Interviewer: The target is an M67 family metallopeptidase from a Rhodospirillaceae bacterium.

Target sequence: MIQLDKFQFEQIEQAARAAYPAECCGLLVGKRTAETVTLSRIVPSVNLLADQGNDRFEIDPQIRINLERELRGSDDSIVGHYHSHPDHPAQPSETDLEQAFEPDLIWLIVSVRDDEATDVKAHMIDPATGTFVEISCQVK

Starting binder: GLSDAEIQREAERLLAEYARRFPPGDRFEVVAVDFDEDNDEFYIGFRRNGKAPQYVRLRYVPQ

The predicted pose of the binder on its target:
């Protein structure tokens, strides 16, 4: 289960709308407990593939590494990432699965359509099958 | 401590050793690196065969 507050949800929604029709992306910072991941911070990234299509994303490796350095010694860690699916469901694609090299990370996917309400779903790799499963996502 | 050039060289060396666990034809490229001096640990962002960046922590073992 992943927990985020209304401000974090709105931040991701606004990023998805601003990037439309391209994908937005960024990193999720928070804490893991046994069954729950609680977000503390959303860290936007430039989408390095935004000019190559509306169906792909790549988080800037320098943003990722800088964030790891910033979080060193704190109780927070990078727990996942988010990206948007313009005009497509909030479900991982086959391409997303092929790029899922860090199975412990949460994938938060935002479905966005022009001027419509967004849909946000969370996913992670099921270690038993090696494929994505949807996990509970709560806005507090 | 290590200079920026030394950090890059050591990251490339460590990644090359890590890469031995993969098929010999695979290509590895460092795309971002940070050295955690307090723990003697490299954080390395890399691409395998041009795919999306992956990240690994490797213990620094000086030559």
């Amino acid at each position: 289960m992943i927990q985020l507050d209304k401000f974090q949800f709105e931040q991701i929604e606004q990023a998805a709308r601003a990037a439309y029709p391209a994908e937005c992306c960024g990193l999720l910072v928070g804490k893991r407990t046994a069954e729950t991941v609680t977000l503390s911070r959303i860290v936007p990234s430039v989408n390095l593939l935004a000019d190559q299509g509306n169906d792909r994303f790549e988080i800037d490796p320098q943003i990722r590494i800088n964030l790891e350095r910033e979080l060193r010694g704190s109780d927070d860690s990078i727990v996942g990432h988010y990206h948007s699916h313009p005009d497509h469901p909030a479900q991982p694609s086959e391409t997303d699965l092929e790029q899922a090299f860090e199975p412990d990370l949460i994938w938060l996917i935002v479905s966005v359509r022009d001027d419509e309400a967004t849909d946000v779903k969370a996913h992670m790799i099921d270690p038993a099958t090696g494929t994505f499963v949807e996990i509970s996502c709560q806005v507090k | 401590g290590l200079s920026d050039a030394e950090i890059q060289r050591e990251a490339e060396r460590l990644l090359a050793e890590y890469a031995r666990r993969f098929p010999p034809g695979d290509r590895f490229e460092v795309v971002a690196v940070d050295f955690d001096e307090d723990n003697d640990e490299f954080y390395i962002g890399f691409r395998r065969n041009g795919k999306a960046p992956q990240y690994v922590r490797l213990r620094y073992v000086p030559q």

Designer: All structures and binding effects here are computed predictions, not measurements.

Interviewer: Would you expect D36Q to help this binder engage the target?

Designer: No, it should hinder engagement. Asp36, on the binder's first strand, forms a salt bridge with the target's Arg72. Neutral glutamine keeps only the packing, and the binder's Asp34 loses its bridge to Arg72 too. Charge probably matters here.

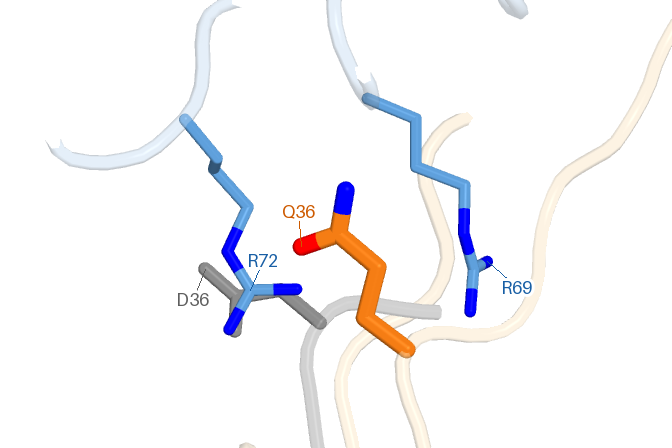
D36Q near the target's Arg69 and Arg72, with the old side chain gray, the new orange and target residues blue. These views use one predicted model apiece and draw its polar contacts as dashes; the description keeps to bonds found in a majority of the models.

Interviewer: Does D36N with K51M disrupt association?

Designer: Yes, in the prediction. Asparagine has aspartate's shape but cannot form a salt bridge with the target's Arg72. Met51, in a binder loop, gains packing against the target's Phe101, apparently without compensating.

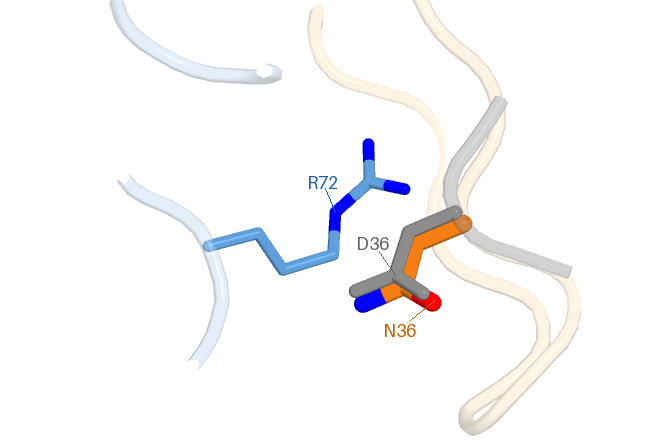
D36N beside the target's Arg72.

Interviewer: With A32D and Y55F, is binding tightened or loosened?

Designer: Greatly loosened, by the prediction, with no reliable pose. The binder's Ala32 and third-strand Tyr55 both rest on the target's helix at Pro61 and Ile65. A charge on that nonpolar patch may be costly, though the lost tyrosine hydroxyl could also matter.

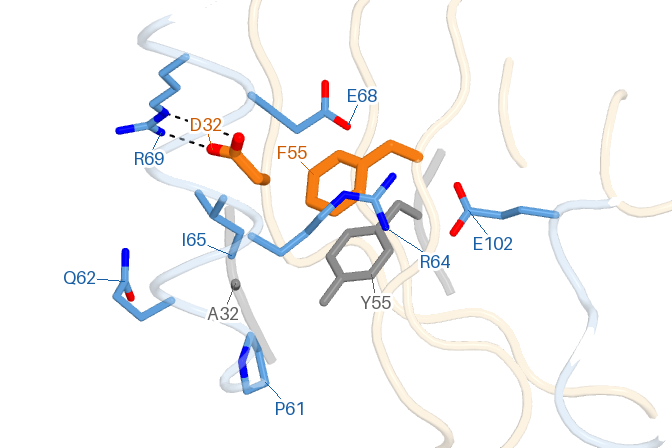
A32D and Y55F near the target's Pro61, Arg64 and Ile65.

Interviewer: If I44R and R47Y were made, would binding suffer?

Designer: Yes, predicted binding suffers badly, and the pose becomes uncertain. Tyrosine cannot replace second-strand Arg47's salt bridge with the target's Glu58. The binder's Ile44 has no stable target contact, but arginine there might unsettle the fold.

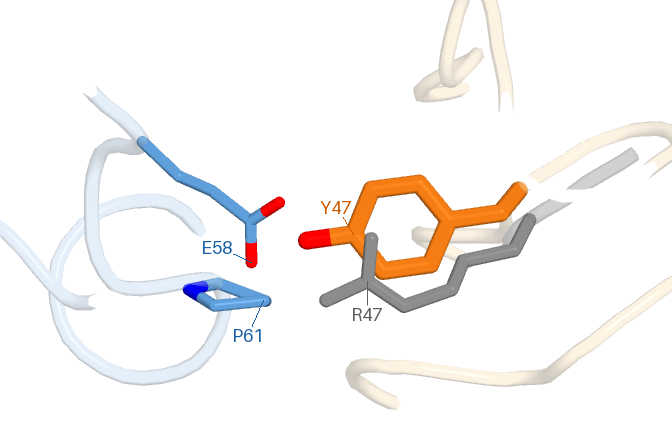
R47Y, laid onto the earlier design's pose, near the target's Glu58 and Pro61.

Interviewer: How would V33A change engagement?

Designer: It strengthens predicted engagement, making this variant the current lead. Valine and alanine at this first-strand position both just graze the target's Ile65, so the contacts don't explain the gain.

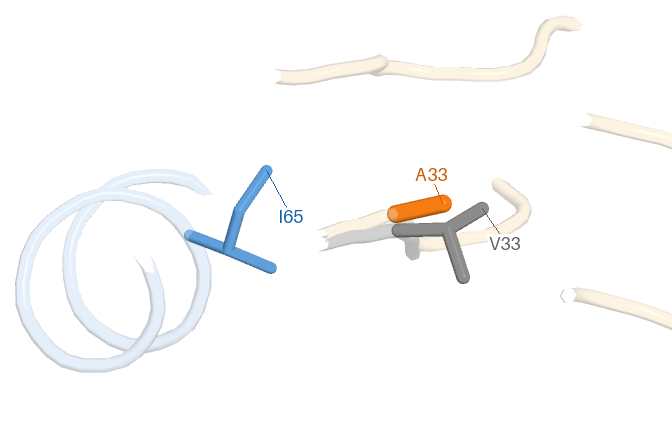
V33A near the target's Ile65.

Interviewer: Good or bad for binding: A32F with D36W?

Designer: Very bad, as modelled. Phe32 extends its packing to the target's Gln62, and Trp36 spreads over Glu68, Arg69 and Arg72. Despite new polar contacts elsewhere, the binder's positions 34 and 36 both lose their bridges to Arg72. Added bulk seems a poor substitute.

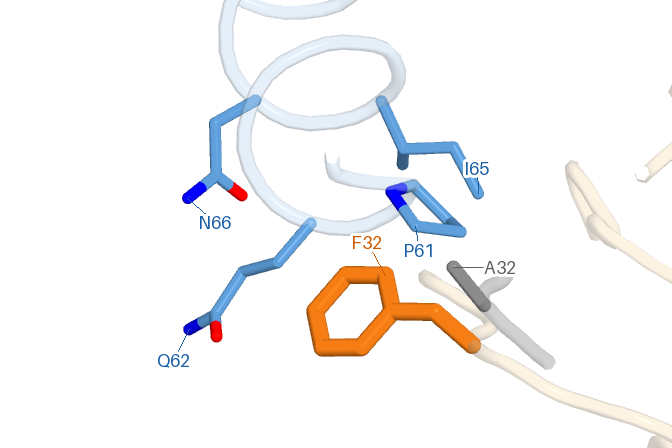
A32F among the target's Pro61, Gln62, Ile65 and Asn66.

Interviewer: Would you expect D40N with Y43E to help?

Designer: Yes, they should, and both join the current lead. Second-strand Tyr43 packs against the target's Ile65 and Glu68 and hydrogen-bonds to Arg64. Glutamate instead bridges to Arg72, although it sits near the like-charged Glu68 and the binder's Arg57 loses its bridge to that residue. Position 40 stays off the target, so the new bridge is the likelier cause, though it isn't isolated.

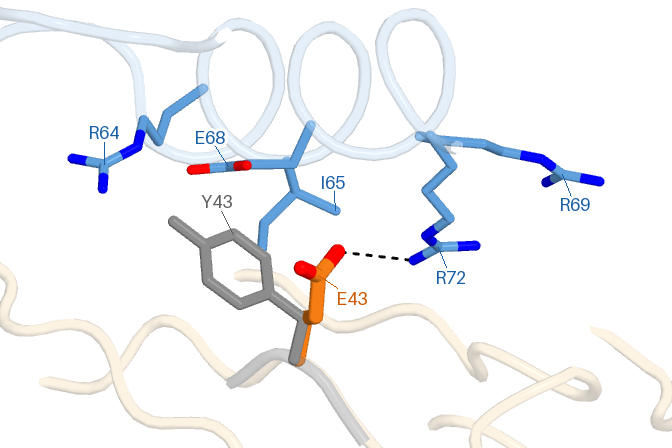
Y43E near the target's Arg64, Ile65, Glu68 and Arg72.

Interviewer: Does E43K with I44G disrupt association?

Designer: Yes, the predicted disruption is severe. Lys43 pairs with the target's Glu68 but gives up Arg72, and the binder's Ala32 and Pro53 each lose some packing. Gly44 still only brushes the target's Ile65, yet glycine can destabilize a strand, so either swap could be responsible.

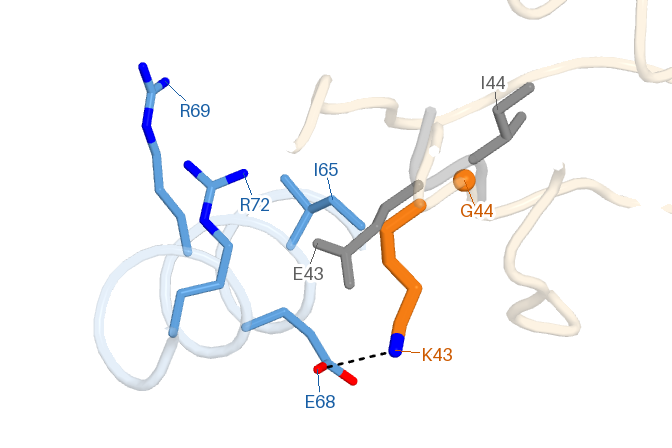
E43K and I44G near the target's Ile65, Glu68 and Arg72.

Interviewer: With L2M, is binding tightened or loosened?

Designer: Seemingly neither, in the prediction. Both side chains sit away from the target in the binder's opening loop. Leucine stays.

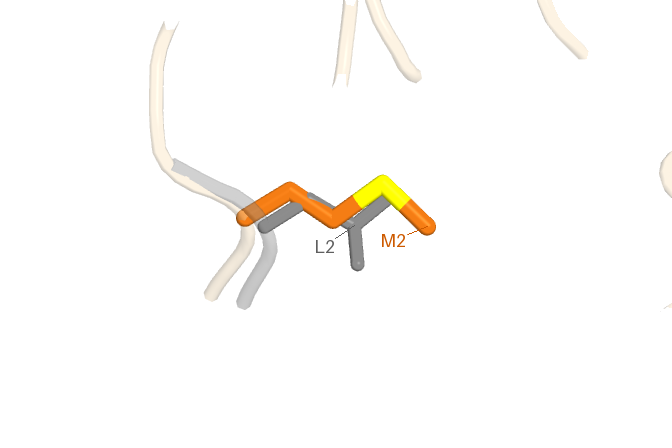
L2M, with no target residue close enough to draw.

Interviewer: If D34G and E43K were made, would binding suffer?

Designer: Yes, it is expected to suffer heavily, and no dependable pose emerges. The binder's Asp34 bridges to the target's Arg69 and Arg72, and its Glu43 to Arg72. Removing both acids and adding a positive charge probably spoils the match with those arginines.

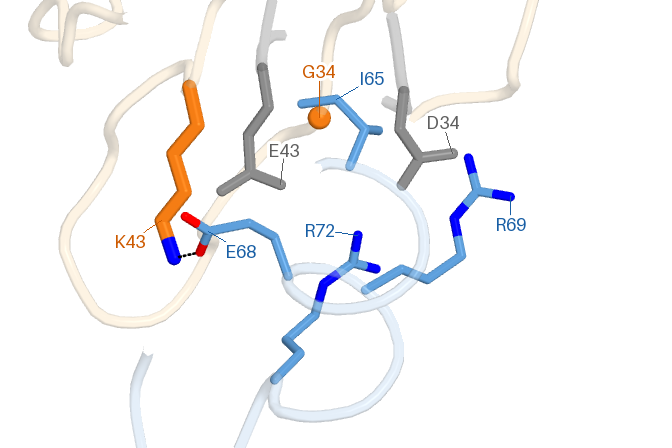
D34G and E43K near the target's Glu68, Arg69 and Arg72.

Interviewer: How would D36S with E43L change engagement?

Designer: It weakens modelled engagement. Leu43 packs against the target's Ile65 and Glu68, and the binder's Arg57 regains its bridge to Glu68. But neither serine nor leucine can pair with Arg72's charge, which appears to count for more.

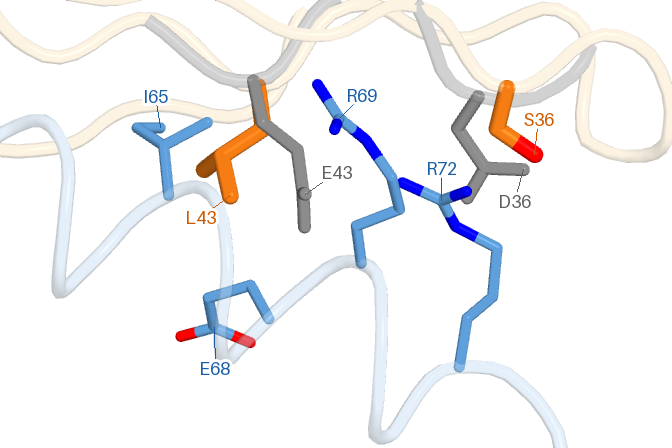
D36S and E43L near the target's Ile65, Glu68 and Arg72.

Interviewer: Good or bad for binding: S3T?

Designer: Neither, as predicted. Threonine adds a methyl group to a binder loop position with no lasting target contact, and the current lead stands.

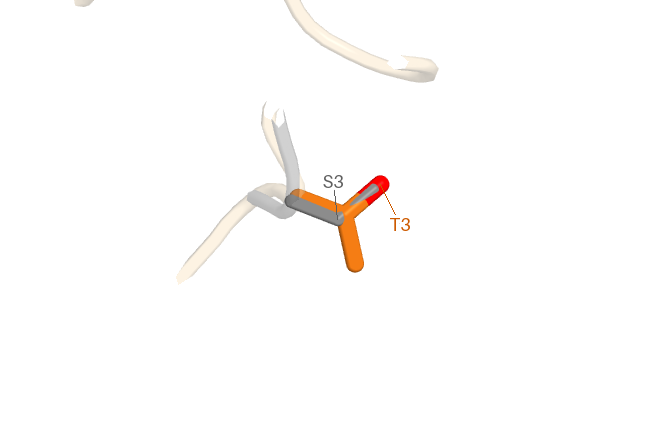
S3T, with no target residue within drawing range.

Interviewer: Would you expect E37P with G45A to help?

Designer: Yes, they should, and this variant becomes the current lead. On the second strand, Ala45 packs against the target's Ile65, which glycine hardly reaches. Pro37 only skims the target's Arg72 but may stiffen its loop, and the binder's Phe35 gains a backbone hydrogen bond to that arginine. Either swap could contribute.

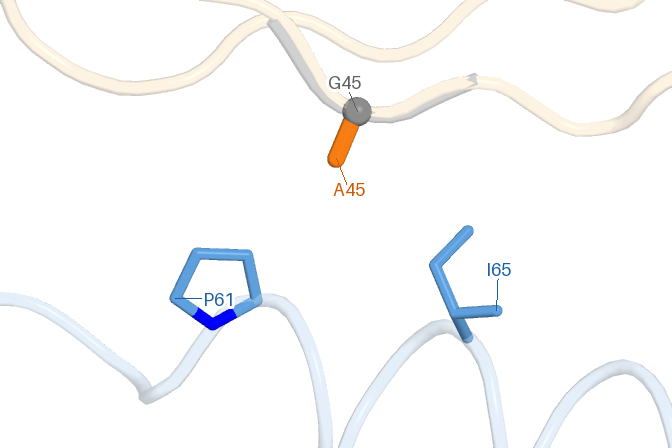
G45A near the target's Pro61 and Ile65.

Interviewer: Does L2M with G25R disrupt association?

Designer: No, predicted association is essentially unaffected. Both binder loop positions remain clear of the target, and neither swap is kept.

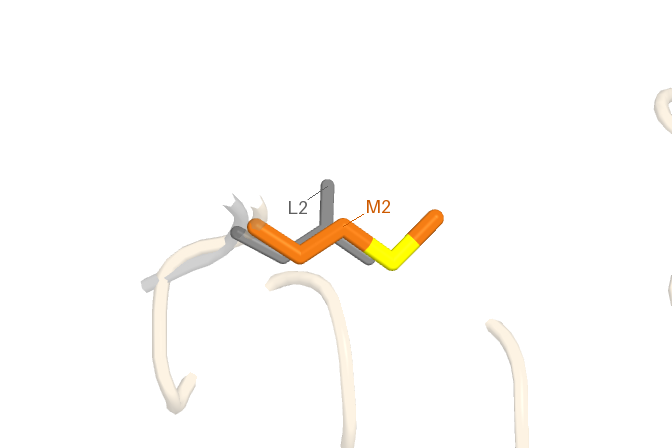
L2M in this variant, with no target residue near enough to show.

Interviewer: With D34Q and D36Y, is binding tightened or loosened?

Designer: Much looser, as computed. Gln34 packs against the target's Ile65 and Arg69, and Tyr36 against Arg69 and Arg72, but their salt bridges are gone. The binder's Glu43 and Phe35 also lose their bonds to Arg72. A new bridge from its Asp38 apparently cannot replace that network.

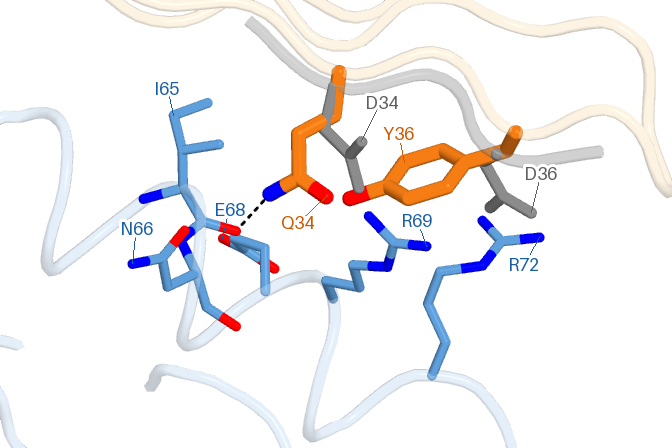
D34Q and D36Y near the target's Ile65, Arg69 and Arg72.

Interviewer: If A52Y were made, would binding suffer?

Designer: No, it should hold steady. Ala52, in a binder loop, rests against the target's Gln99. Tyrosine also reaches Leu49 and Thr95, but the wider contact brings no clear predicted benefit, so alanine stays.

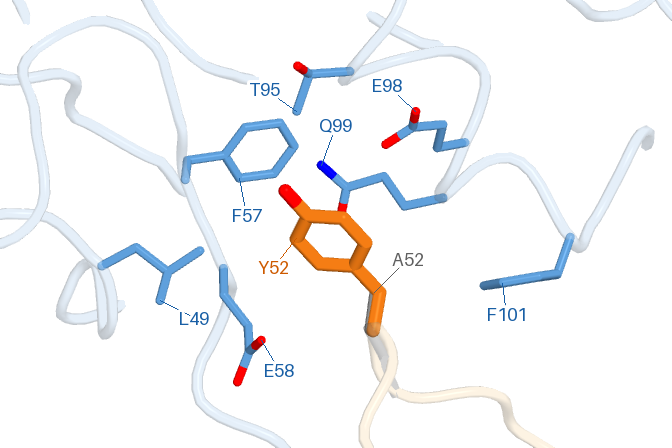
A52Y near the target's Leu49, Thr95 and Gln99.

Interviewer: How would K51R change engagement?

Designer: It leaves predicted engagement about the same. The swap preserves the loop's positive charge, and neither side chain holds a contact with the target. It isn't carried forward.

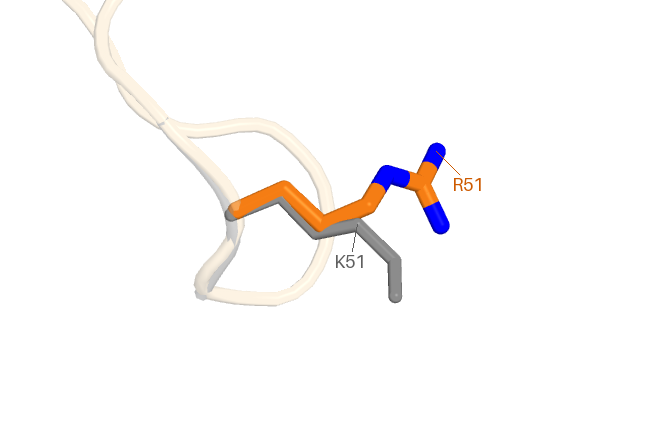
K51R, with no target residue close enough to draw.

Interviewer: Which design comes out best overall?

Designer: The one carrying V33A, E37P, D40N, Y43E and G45A. Its predicted binding is far better than the starting binder's, and its interface is modelled with confidence.

Final binder: GLSDAEIQREAERLLAEYARRFPPGDRFEVVAADFDPDNNEFEIAFRRNGKAPQYVRLRYVPQ

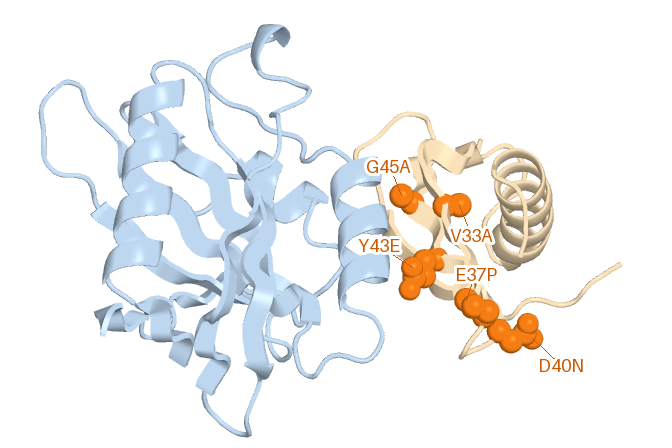
The final complex, with the target pale blue, the binder pale orange and side chains that differ from the start as orange spheres.

Interviewer: What does this target want from a binder?

Designer: The predictions favor acids at binder positions 34, 36 and 43, gathered around the target's Arg72, with Asp34 also reaching Arg69 and Phe35's backbone adding a hydrogen bond. Every variant that removes one of those acids from the current lead fares worse, although only position 36 is changed alone.

Along the target's helix, they favor small nonpolar side chains: the binder's Val31, Ala32 and Ala45 cover Pro61 and Ile65, with aromatic Tyr55 alongside. Alanine is also preferred to valine at 33. Farther along, the binder's Arg47 supplies a positive partner for the target's Glu58, while its Ala52, Pro53 and Gln54 pack against the target's Gln99, Glu58 and Phe101, respectively.

The predictions argue against trading the acids for neutral or aromatic groups. With less certainty, since these swaps come in pairs, they also disfavor lysine at 43, charge or bulk at 32, and replacing Ile44, Arg47 or Tyr55. Extra contact area alone, or swaps in loops away from the target, offers little expected gain.